# Reading mutations at an antibody interface with a four-helix bundle

The target is a four-helix bundle protein from a Dehalococcoidia bacterium, possibly one domain of a larger chain. Its binding site is a helical surface mixing charged side chains with small and hydrophobic ones.

Target sequence: MEARESLLREFSGLHNTYSRASERMLVLQATAIEGLRKIGTGCLTEEARAEFISLEKEIGAALSRMRAICEALH

Starting antibody Fv: VH: EVQLVESGGGLVQPGGSLRLSCVASGFTISDHGMNWVRQAPGKGLEWLSYISTLFGSAYYADSVKGRFTISRDNAKNSMYLQMNSLRAEDTAVYYCVREGYEADSDHGIFERDSWGQGTLVTVSS VL: DIVMTQSPLSLPVTPGEPASISCRSSQSLLSRGNNKLDWYLQKPGQSPQLLIYLASNRASGVPDRFSGSGSGTDFTLKISRVEAEDVGVYYCMQSLVLLTFGQGTRLEIK

This is the structural model for those sequences.
């Protein structure tokens, strides 16, 4: 069915988004931990904090939509 | 039939506290990021706070940081804004706003942000 | 923080004439092919209503006389022929990093 194929394609794209954003978020977290160990404060720059917020939203939205697609496909 | 209903507004003295509620229906509140936005009489829209789905991370505008607290009760499908140390400049209509969903460009799917009708908070001596 | 600047802030128009509202952001709003910029109309006494999402897409039920354009930092909302029902305050909003609104543009019929 075309509708089912479209949902499966969307799910695959969402999973790719989730994977990329999660990997980038781990890098940001590792950078913050390293900074804390060396200097003791200021885990994230203003720019990195903005990216963290954006990544968290992206990951959350992807997971939420993937869950909704699973429900729709039952 | 997504709906958001704010409540808890009213008259309060400076220095007082108030808790706003936003009850969601037609969707599961923990599946979406949620915002509080206010509008003072005759003024523009001002974002106040956001709570994320992933970690439940809370973010605040500088104007309310340390005084306001956003929270979510998934069992009641509700979001809250606890407002402390209220000032006259906090007088406004307060809206809850559900973050929408955007598909990547290949799918073209969009679920728009949803707004409640607002609840009025008046801070006056 | 991303700053959103609208112009003009007041826009008196003659019915049937075109109108144009500008919105400029302090940072690019382009993210993976999508400009995270929406336009809202707040009619008197009402909650804001979405007009345009992702810079150029009309929301459901929005007349085709409304159009959005622009990319990156410069965005425009156009109304090809202003009607009396279009009176209100227009806001641009970025959604790339949290939410930030422009100051609003009050559209009035002269």
């Amino acid at each position: 069915m075309e509708a089912r194929e479209s949902l499966l394609r969307e799910f695959s794209g969402l999973h790719n988004t989730y994977s990329r954003a999660s990997e980038r978020m781990l890098v940001l977290q590792a950078t913050a931990i390293e900074g804390l160990r060396k200097i003791g404060t200021g885990c994230l720059t203003e720019e990195a904090r903005a990216e963290f917020i954006s990544l968290e939203k992206e990951i959350g939205a992807a997971l939420s939509r993937m869950r909704a697609i699973c429900e729709a496909l039952h | 039939e997504v709906q958001l209903v704010e409540s808890g507004g009213g008259l309060v003295q400076p220095g007082g506290s108030l808790r706003l509620s936003c009850v969601a229906s037609g969707f599961t509140i923990s599946d979406h990021g949620m915002n509080w936005v206010r509008q003072a009489p005759g003024k523009g829209l001002e974002w106040l706070s956001y709570i994320s789905t992933l970690f439940g991370s809370a973010y605040y505008a500088d104007s309310v940081k340390g005084r306001f607290t956003i929270s979510r009760d998934n069992a009641k499908n509700s979001m809250y804004l606890q407002m402390n140390s209220l000032r006259a400049e906090d007088t406004a209509v307060y809206y809850c706003v559900r973050e929408g969903y955007e598909a990547d460009s290949d799918h073209g799917i969009f679920e728009r942000d949803s707004w409640g009708q607002g609840t009025l908070v008046t801070v006056s001596s | 923080d991303i700053v959103m600047t609208q112009s003009p802030l007041s826009l008196p128009v003659t019915p049937g004439e075109p109108a144009s509202i500008s919105c400029r952001s302090s940072q690019s709003l382009l993210s993976r092919g999508n400009n995270k910029l929406d336009w809202y109309l707040q009619k008197p006494g009402q909650s804001p209503q979405l007009l345009i999402y992702l810079a150029s897409n009309r929301a459901s039920g929005v007349p085709d006389r409304f159009s959005g354009s622009g990319s990156g930092t410069d965005f425009t909302l156009k109304i090809s022929r202003v009607e009396a029902e279009d009176v209100g305050v227009y806001y641009c909003m970025q959604s790339l990093v949290l939410l930030t609104f422009g100051q609003g543009t009050r559209l009035e019929i002269k």

All structures and binding effects described here are computed, not measured. Antibody residues carry VH or VL, target residues have no prefix, and numbering is sequential along each chain. Each mutant is compared with its parent, the best design so far, and its mutations carry forward only if it improves on that parent.

## VH E99Y + VL R32V

VH E99 in CDR-H3 forms a salt bridge with K57, while VL R32 in CDR-L1 pairs with E58 and lies against the like-charged R20. What happens with tyrosine and valine?

Prediction: Computed binding goes down. The mutant cannot be placed reliably, so its contacts are unknown, though removing the salt bridges is a plausible cause.

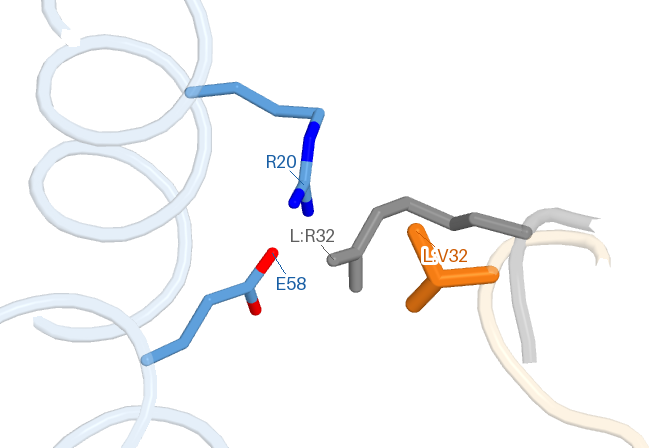
VL R32V, overlaid on the parent's pose near R20 and E58, with the old side chain gray, the new one orange and target residues blue. Only one of the repeated predictions is pictured each time, with dashes for its possible hydrogen bonds; some don't hold up in repeat predictions, and the text doesn't count them.

## VL R32S + VL S95R

VL R32 pairs with E58, and VL S95 in CDR-L3 makes a backbone hydrogen bond to K57. Does swapping their side chains matter?

Prediction: Computed binding is about level. VL S32 has no lasting contact and VL R95 only grazes K57. Relief from R20 repulsion may offset the losses.

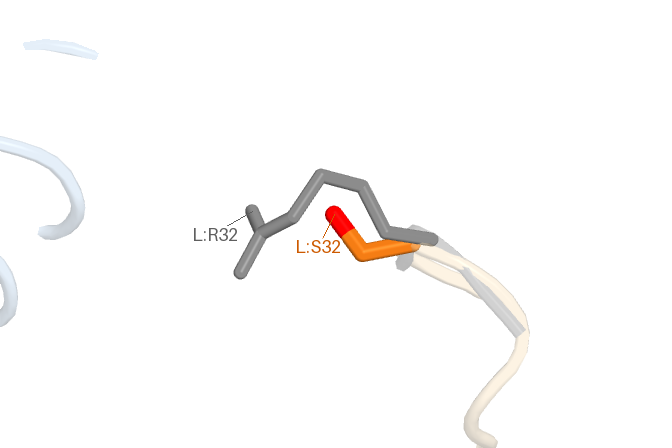
VL R32S, with the parent overlaid on the new pose and no target residue near enough to draw.

## VH Y101L + VH A103V

In CDR-H3, VH Y101 hydrogen-bonds to E10 and rests against L14, A61 and R65, while VH A103 has no stable contact. How do leucine and valine fare?

Prediction: The predicted effect is positive, and this mutant becomes the parent. VH L101 meets A61 and S64, and VH V103 covers A61 and A62. Aliphatic side chains probably suit this alanine patch, although neither mutation can be credited alone.

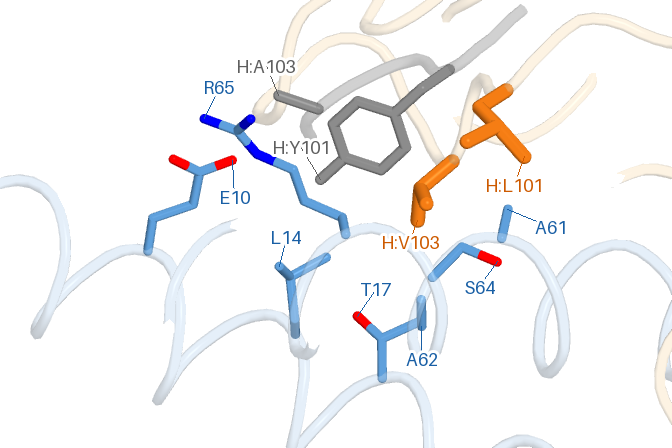
VH Y101L + VH A103V among E10, L14, T17, A61, A62, S64 and R65.

## VH S57T + VH F110Q

VH S57 in CDR-H2 brushes F52 and E56, and VH F110 in CDR-H3 leans on R65. What do threonine and glutamine do?

Prediction: Computed binding goes down, even though VH Q110 stays against R65 and hydrogen-bonds to it. VH T57 skims E56. An exposed hydrogen bond may not repay the loss of an aromatic face against arginine.

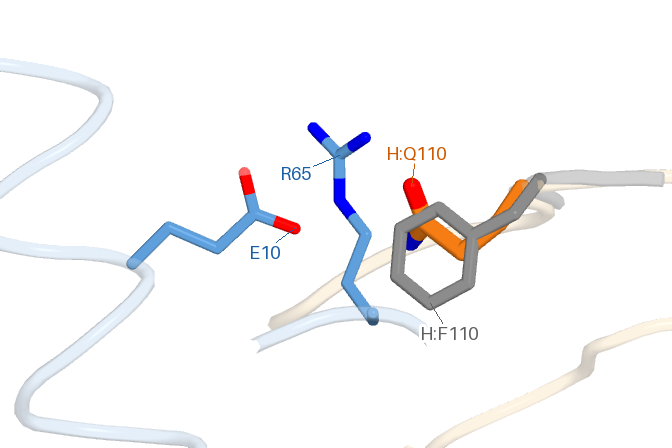
VH F110Q beside E10 and R65.

## VH I109V + VL V97T

VH I109 in CDR-H3 makes no consistent contact, and VL V97 in CDR-L3 sits against A50. What follows from shortening the first and giving the second a hydroxyl?

Prediction: Computed binding goes up, and both mutations are kept. VL T97 retains A50 and adds a backbone hydrogen bond to K57, while VH V109 remains uninvolved. Threonine, shaped like valine but more polar, may settle the loop around K57.

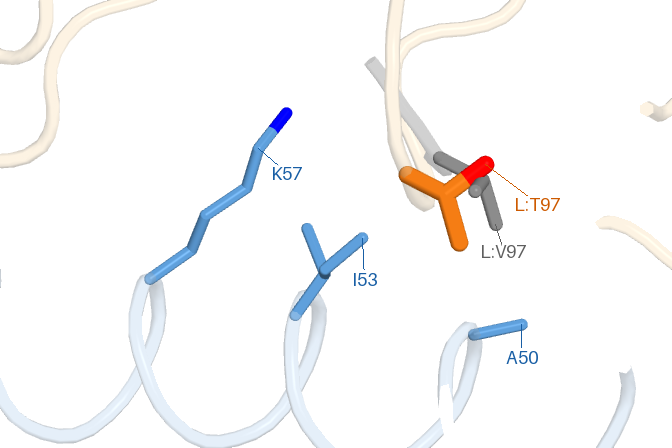
VL V97T with A50, I53 and K57.

## VH D31T + VL L96N

VH D31 in CDR-H1 has a salt bridge with R67 and a backbone hydrogen bond to S64. VL L96 in CDR-L3 grazes S54 and K57. How do threonine and asparagine compare?

Prediction: The predicted effect is roughly neutral. VH T31 keeps the S64 bond without the salt bridge, and VL N96 brushes S54. A new hydrogen bond from VH H107 to T17 may help compensate.

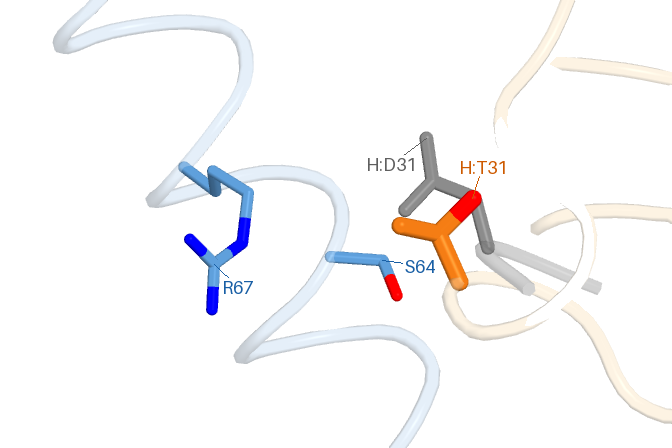
VH D31T near S64 and R67.

## VH F55A + VL T97K

VH F55 in CDR-H2 nestles against M25, F52 and E56, while VL T97 contacts A50 and K57. What comes of alanine and lysine here?

Prediction: Computed binding goes down sharply, and the pose shifts. VL K97 preserves the threonine's contacts, but VH A55 loses hold of the target. The missing ring is the likelier cause, as alanine cannot fill its hydrophobic space.

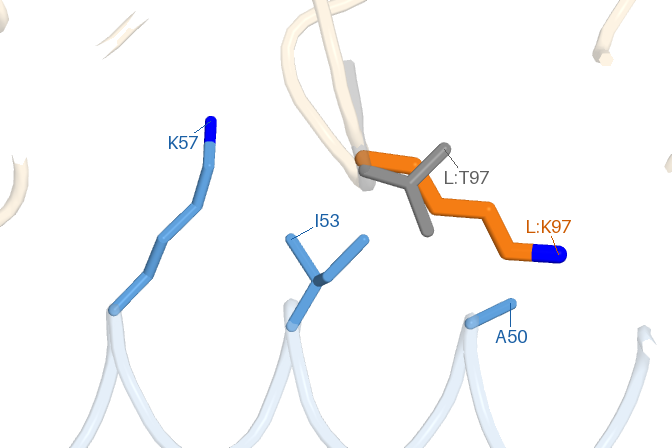
VL T97K with A50, I53 and K57.

## VH T53Q + VH F110H

VH T53 in CDR-H2 just reaches G60, and VH F110 lies against E10 and R65. What do glutamine and histidine change?

Prediction: Computed binding hardly moves. VH Q53 hydrogen-bonds to S64 and the G60 and A61 backbone, and VH H110 to E10 and R65. However, VH S57 and VH Y59 lose their bonds to E56, perhaps cancelling the gains.

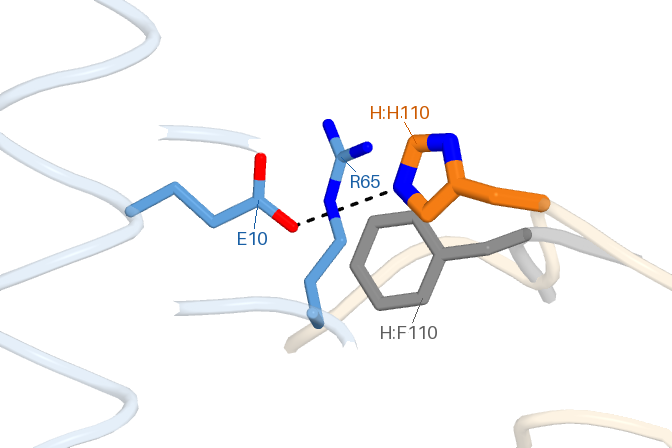
VH F110H beside E10 and R65.

## VH V103Y + VH F110L

VH V103 fits against L14, A61 and A62, and VH F110 against E10 and R65. What if the first gains a ring and the second loses one?

Prediction: The predicted effect is negative. VH Y103 leaves the patch, merely brushing E10 and R65, and VH L110 scarcely reaches R65. Tyrosine may be too bulky for valine's place, and leucine lacks a flat face for arginine.

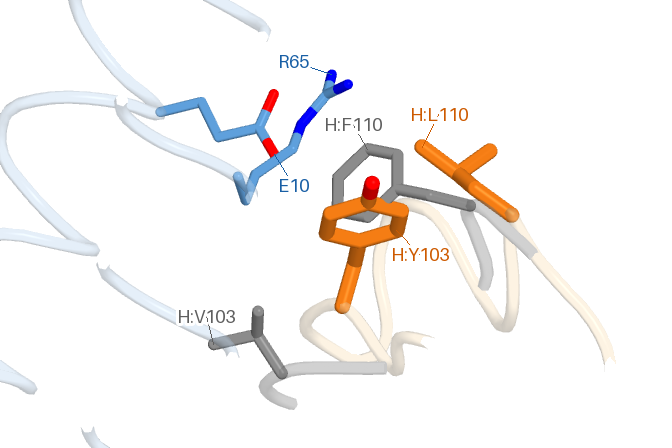
VH V103Y + VH F110L near E10 and R65, with the parent overlaid on the new pose.

## VH Y59T + VL R32K

VH Y59 in CDR-H2 covers I53 and hydrogen-bonds to E56, while VL R32 pairs with E58. Can threonine and lysine stand in?

Prediction: The predicted effect is strongly negative. VH T59 has no stable contact, VL K32 only grazes E58, and VH S57 loses its E56 bond. The hydroxyl and positive charge survive, but apparently lack the necessary reach or geometry.

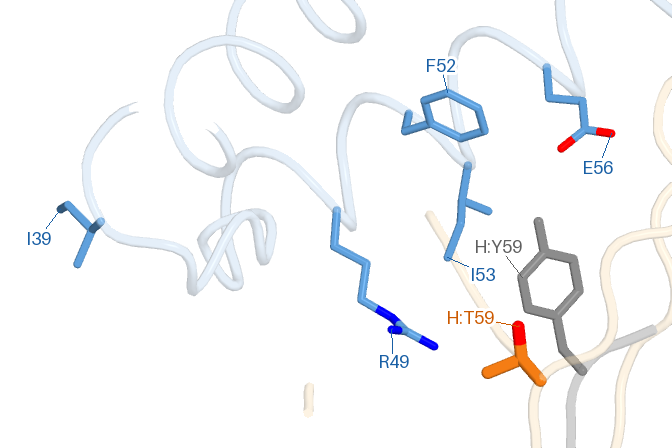
VH Y59T with I39, R49, F52, I53 and E56.

## VH Y59E + VH D104G

VH Y59 engages I53 and E56, and VH D104 in CDR-H3 lightly touches T17. What results from glutamate and glycine?

Prediction: Computed binding goes down. VH E59 keeps I53 and gains a salt bridge with R49, but neither it nor VH S57 bonds to E56. VH G104 makes no steady contact. Charged glutamate cannot donate tyrosine's hydrogen bond, and glycine may loosen CDR-H3.

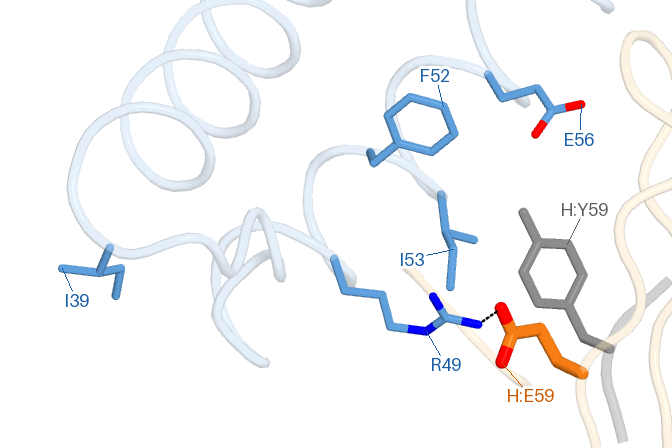
VH Y59E with I39, R49, F52, I53 and E56.

## VL R32Y + VL S95I

VL R32 pairs with E58 close to the positive R20, and VL S95 has its backbone bond to K57. How do tyrosine and isoleucine perform?

Prediction: There is little change in computed binding. VL Y32 lies against E58 and R20, hydrogen-bonding to the latter, and VL I95 keeps the backbone bond. Removing attraction and repulsion together may roughly balance.

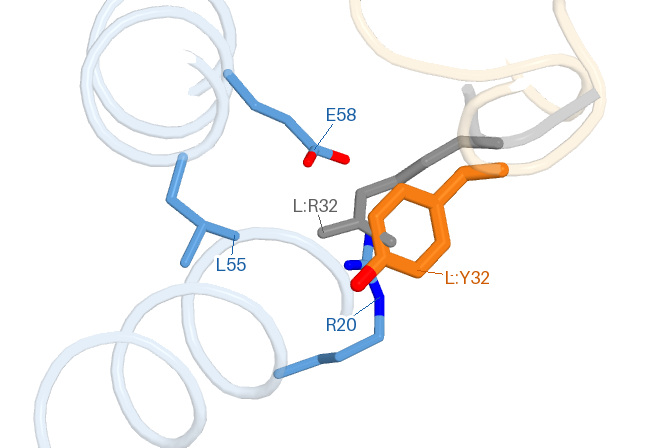
VL R32Y near R20, L55 and E58.

## VH S57A + VL S95L

VH S57 hydrogen-bonds to E56, and VL S95 makes a backbone bond to K57. What happens when both serines become nonpolar?

Prediction: Computed binding goes down. Both bonds give way to glancing contacts. Since the VL S95R mutant loses the K57 bond without a net cost, the missing hydroxyl beside E56 is the stronger suspect.

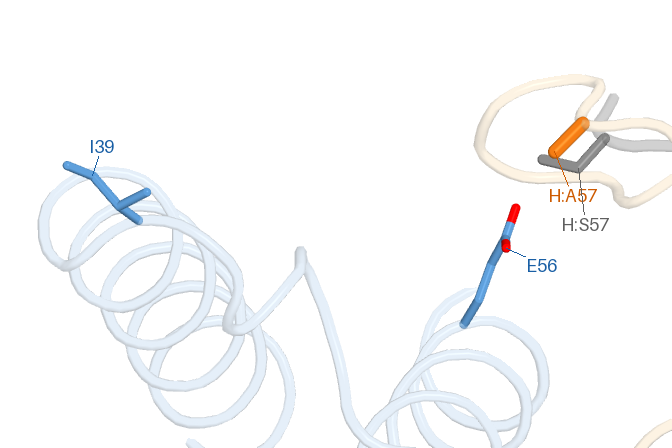
VH S57A beside I39 and E56.

## VH D31I + VL S31M

VH D31 holds S64 and R67, while VL S31 in CDR-L1 skims S54. What do hydrophobic replacements bring?

Prediction: Their predicted effect is negative. VH I31 only brushes S64 and R67, and VL M31 remains marginal. Comparison with the neutral VH D31T mutant suggests that the S64 backbone bond matters more than the salt bridge.

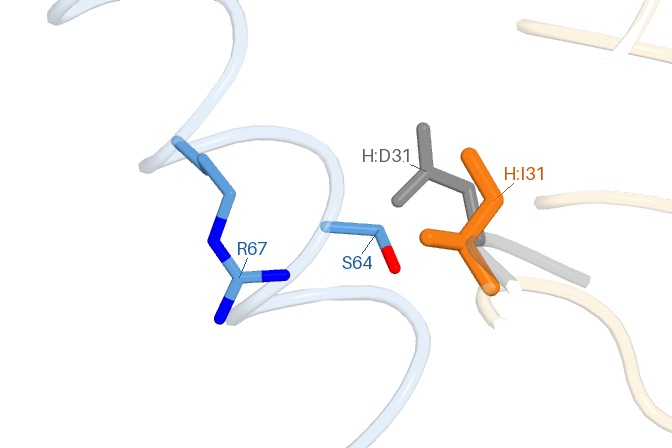
VH D31I near S64 and R67.

## VH L54I + VL L98R

VH L54 in CDR-H2 rests on E56 and I59, and VL L98 in CDR-L3 on I53. How do isoleucine and arginine fit?

Prediction: Computed binding goes down. VH I54 now meets I59, G60 and L63, VH F55 loses F52, and VL R98 scarcely touches I53. Either disturbed CDR-H2 packing or a charge beside hydrophobic I53 could be responsible.

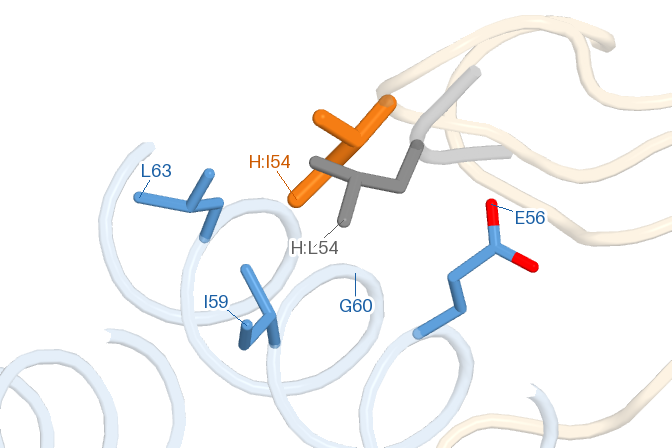
VH L54I among E56, I59, G60 and L63.

## VH T53S + VL R32Y

VH T53 grazes G60, and VL R32 pairs with E58 near R20. What do serine and tyrosine do together?

Prediction: Computed binding goes up, making this the new parent. VH S53 still grazes G60, and VL Y32 lies against E58 with no charge to repel R20. Because the VL R32Y + VL S95I mutant is neutral, the accompanying mutation seems to matter, but the contacts do not explain how.

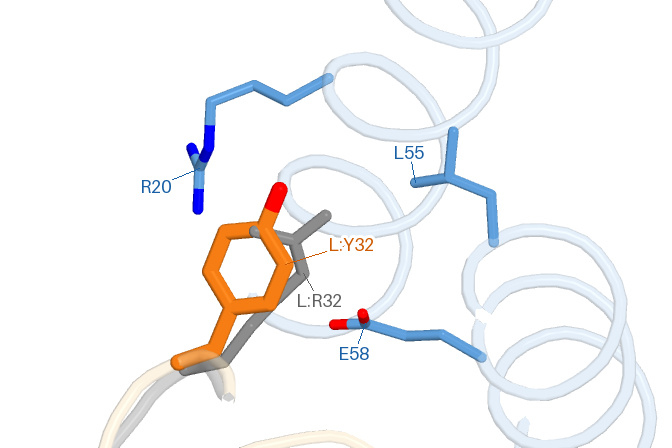
VL R32Y near R20, L55 and E58.

## What the target asks of a binder

The best design carries VH T53S + VH Y101L + VH A103V + VH I109V + VL R32Y + VL V97T. Its computed binding is far above the starting design's, with moderate confidence in the modelled interface.

Final design: VH: EVQLVESGGGLVQPGGSLRLSCVASGFTISDHGMNWVRQAPGKGLEWLSYISSLFGSAYYADSVKGRFTISRDNAKNSMYLQMNSLRAEDTAVYYCVREGLEVDSDHGVFERDSWGQGTLVTVSS VL: DIVMTQSPLSLPVTPGEPASISCRSSQSLLSYGNNKLDWYLQKPGQSPQLLIYLASNRASGVPDRFSGSGSGTDFTLKISRVEAEDVGVYYCMQSLTLLTFGQGTRLEIK

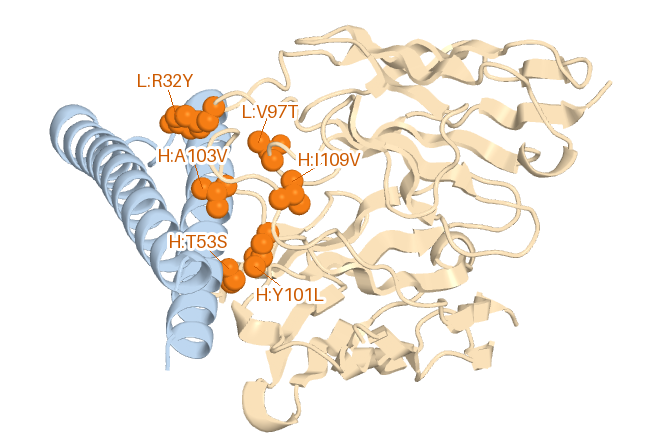
The final complex, with the target pale blue, the binder pale orange and side chains that differ from the start as orange spheres.

Because the mutations come in pairs, preferences at single positions are inferences. In CDR-H2, the predictions favor aromatic VH F55 against M25 and F52, aromatic VH Y59 against I53, and hydroxyls from VH S52, VH S57 and VH Y59 around E56. In CDR-H3, they favor aliphatic VH L101 and VH V103 over the alanine patch, with a ring at VH 110 beside R65.

The favored design also surrounds K57 with VH Y50, acidic VH E99 and backbone bonds involving VL S95 and VL T97. It keeps VH D31 bonded to S64, hydrophobic VL L98 on I53, and uncharged VL Y32 against E58.

The predictions argue against shrinking the CDR-H2 aromatics, crowding the alanine patch, putting a charge at VL 98, or giving up hydrogen bonds to E56 for polar contacts elsewhere.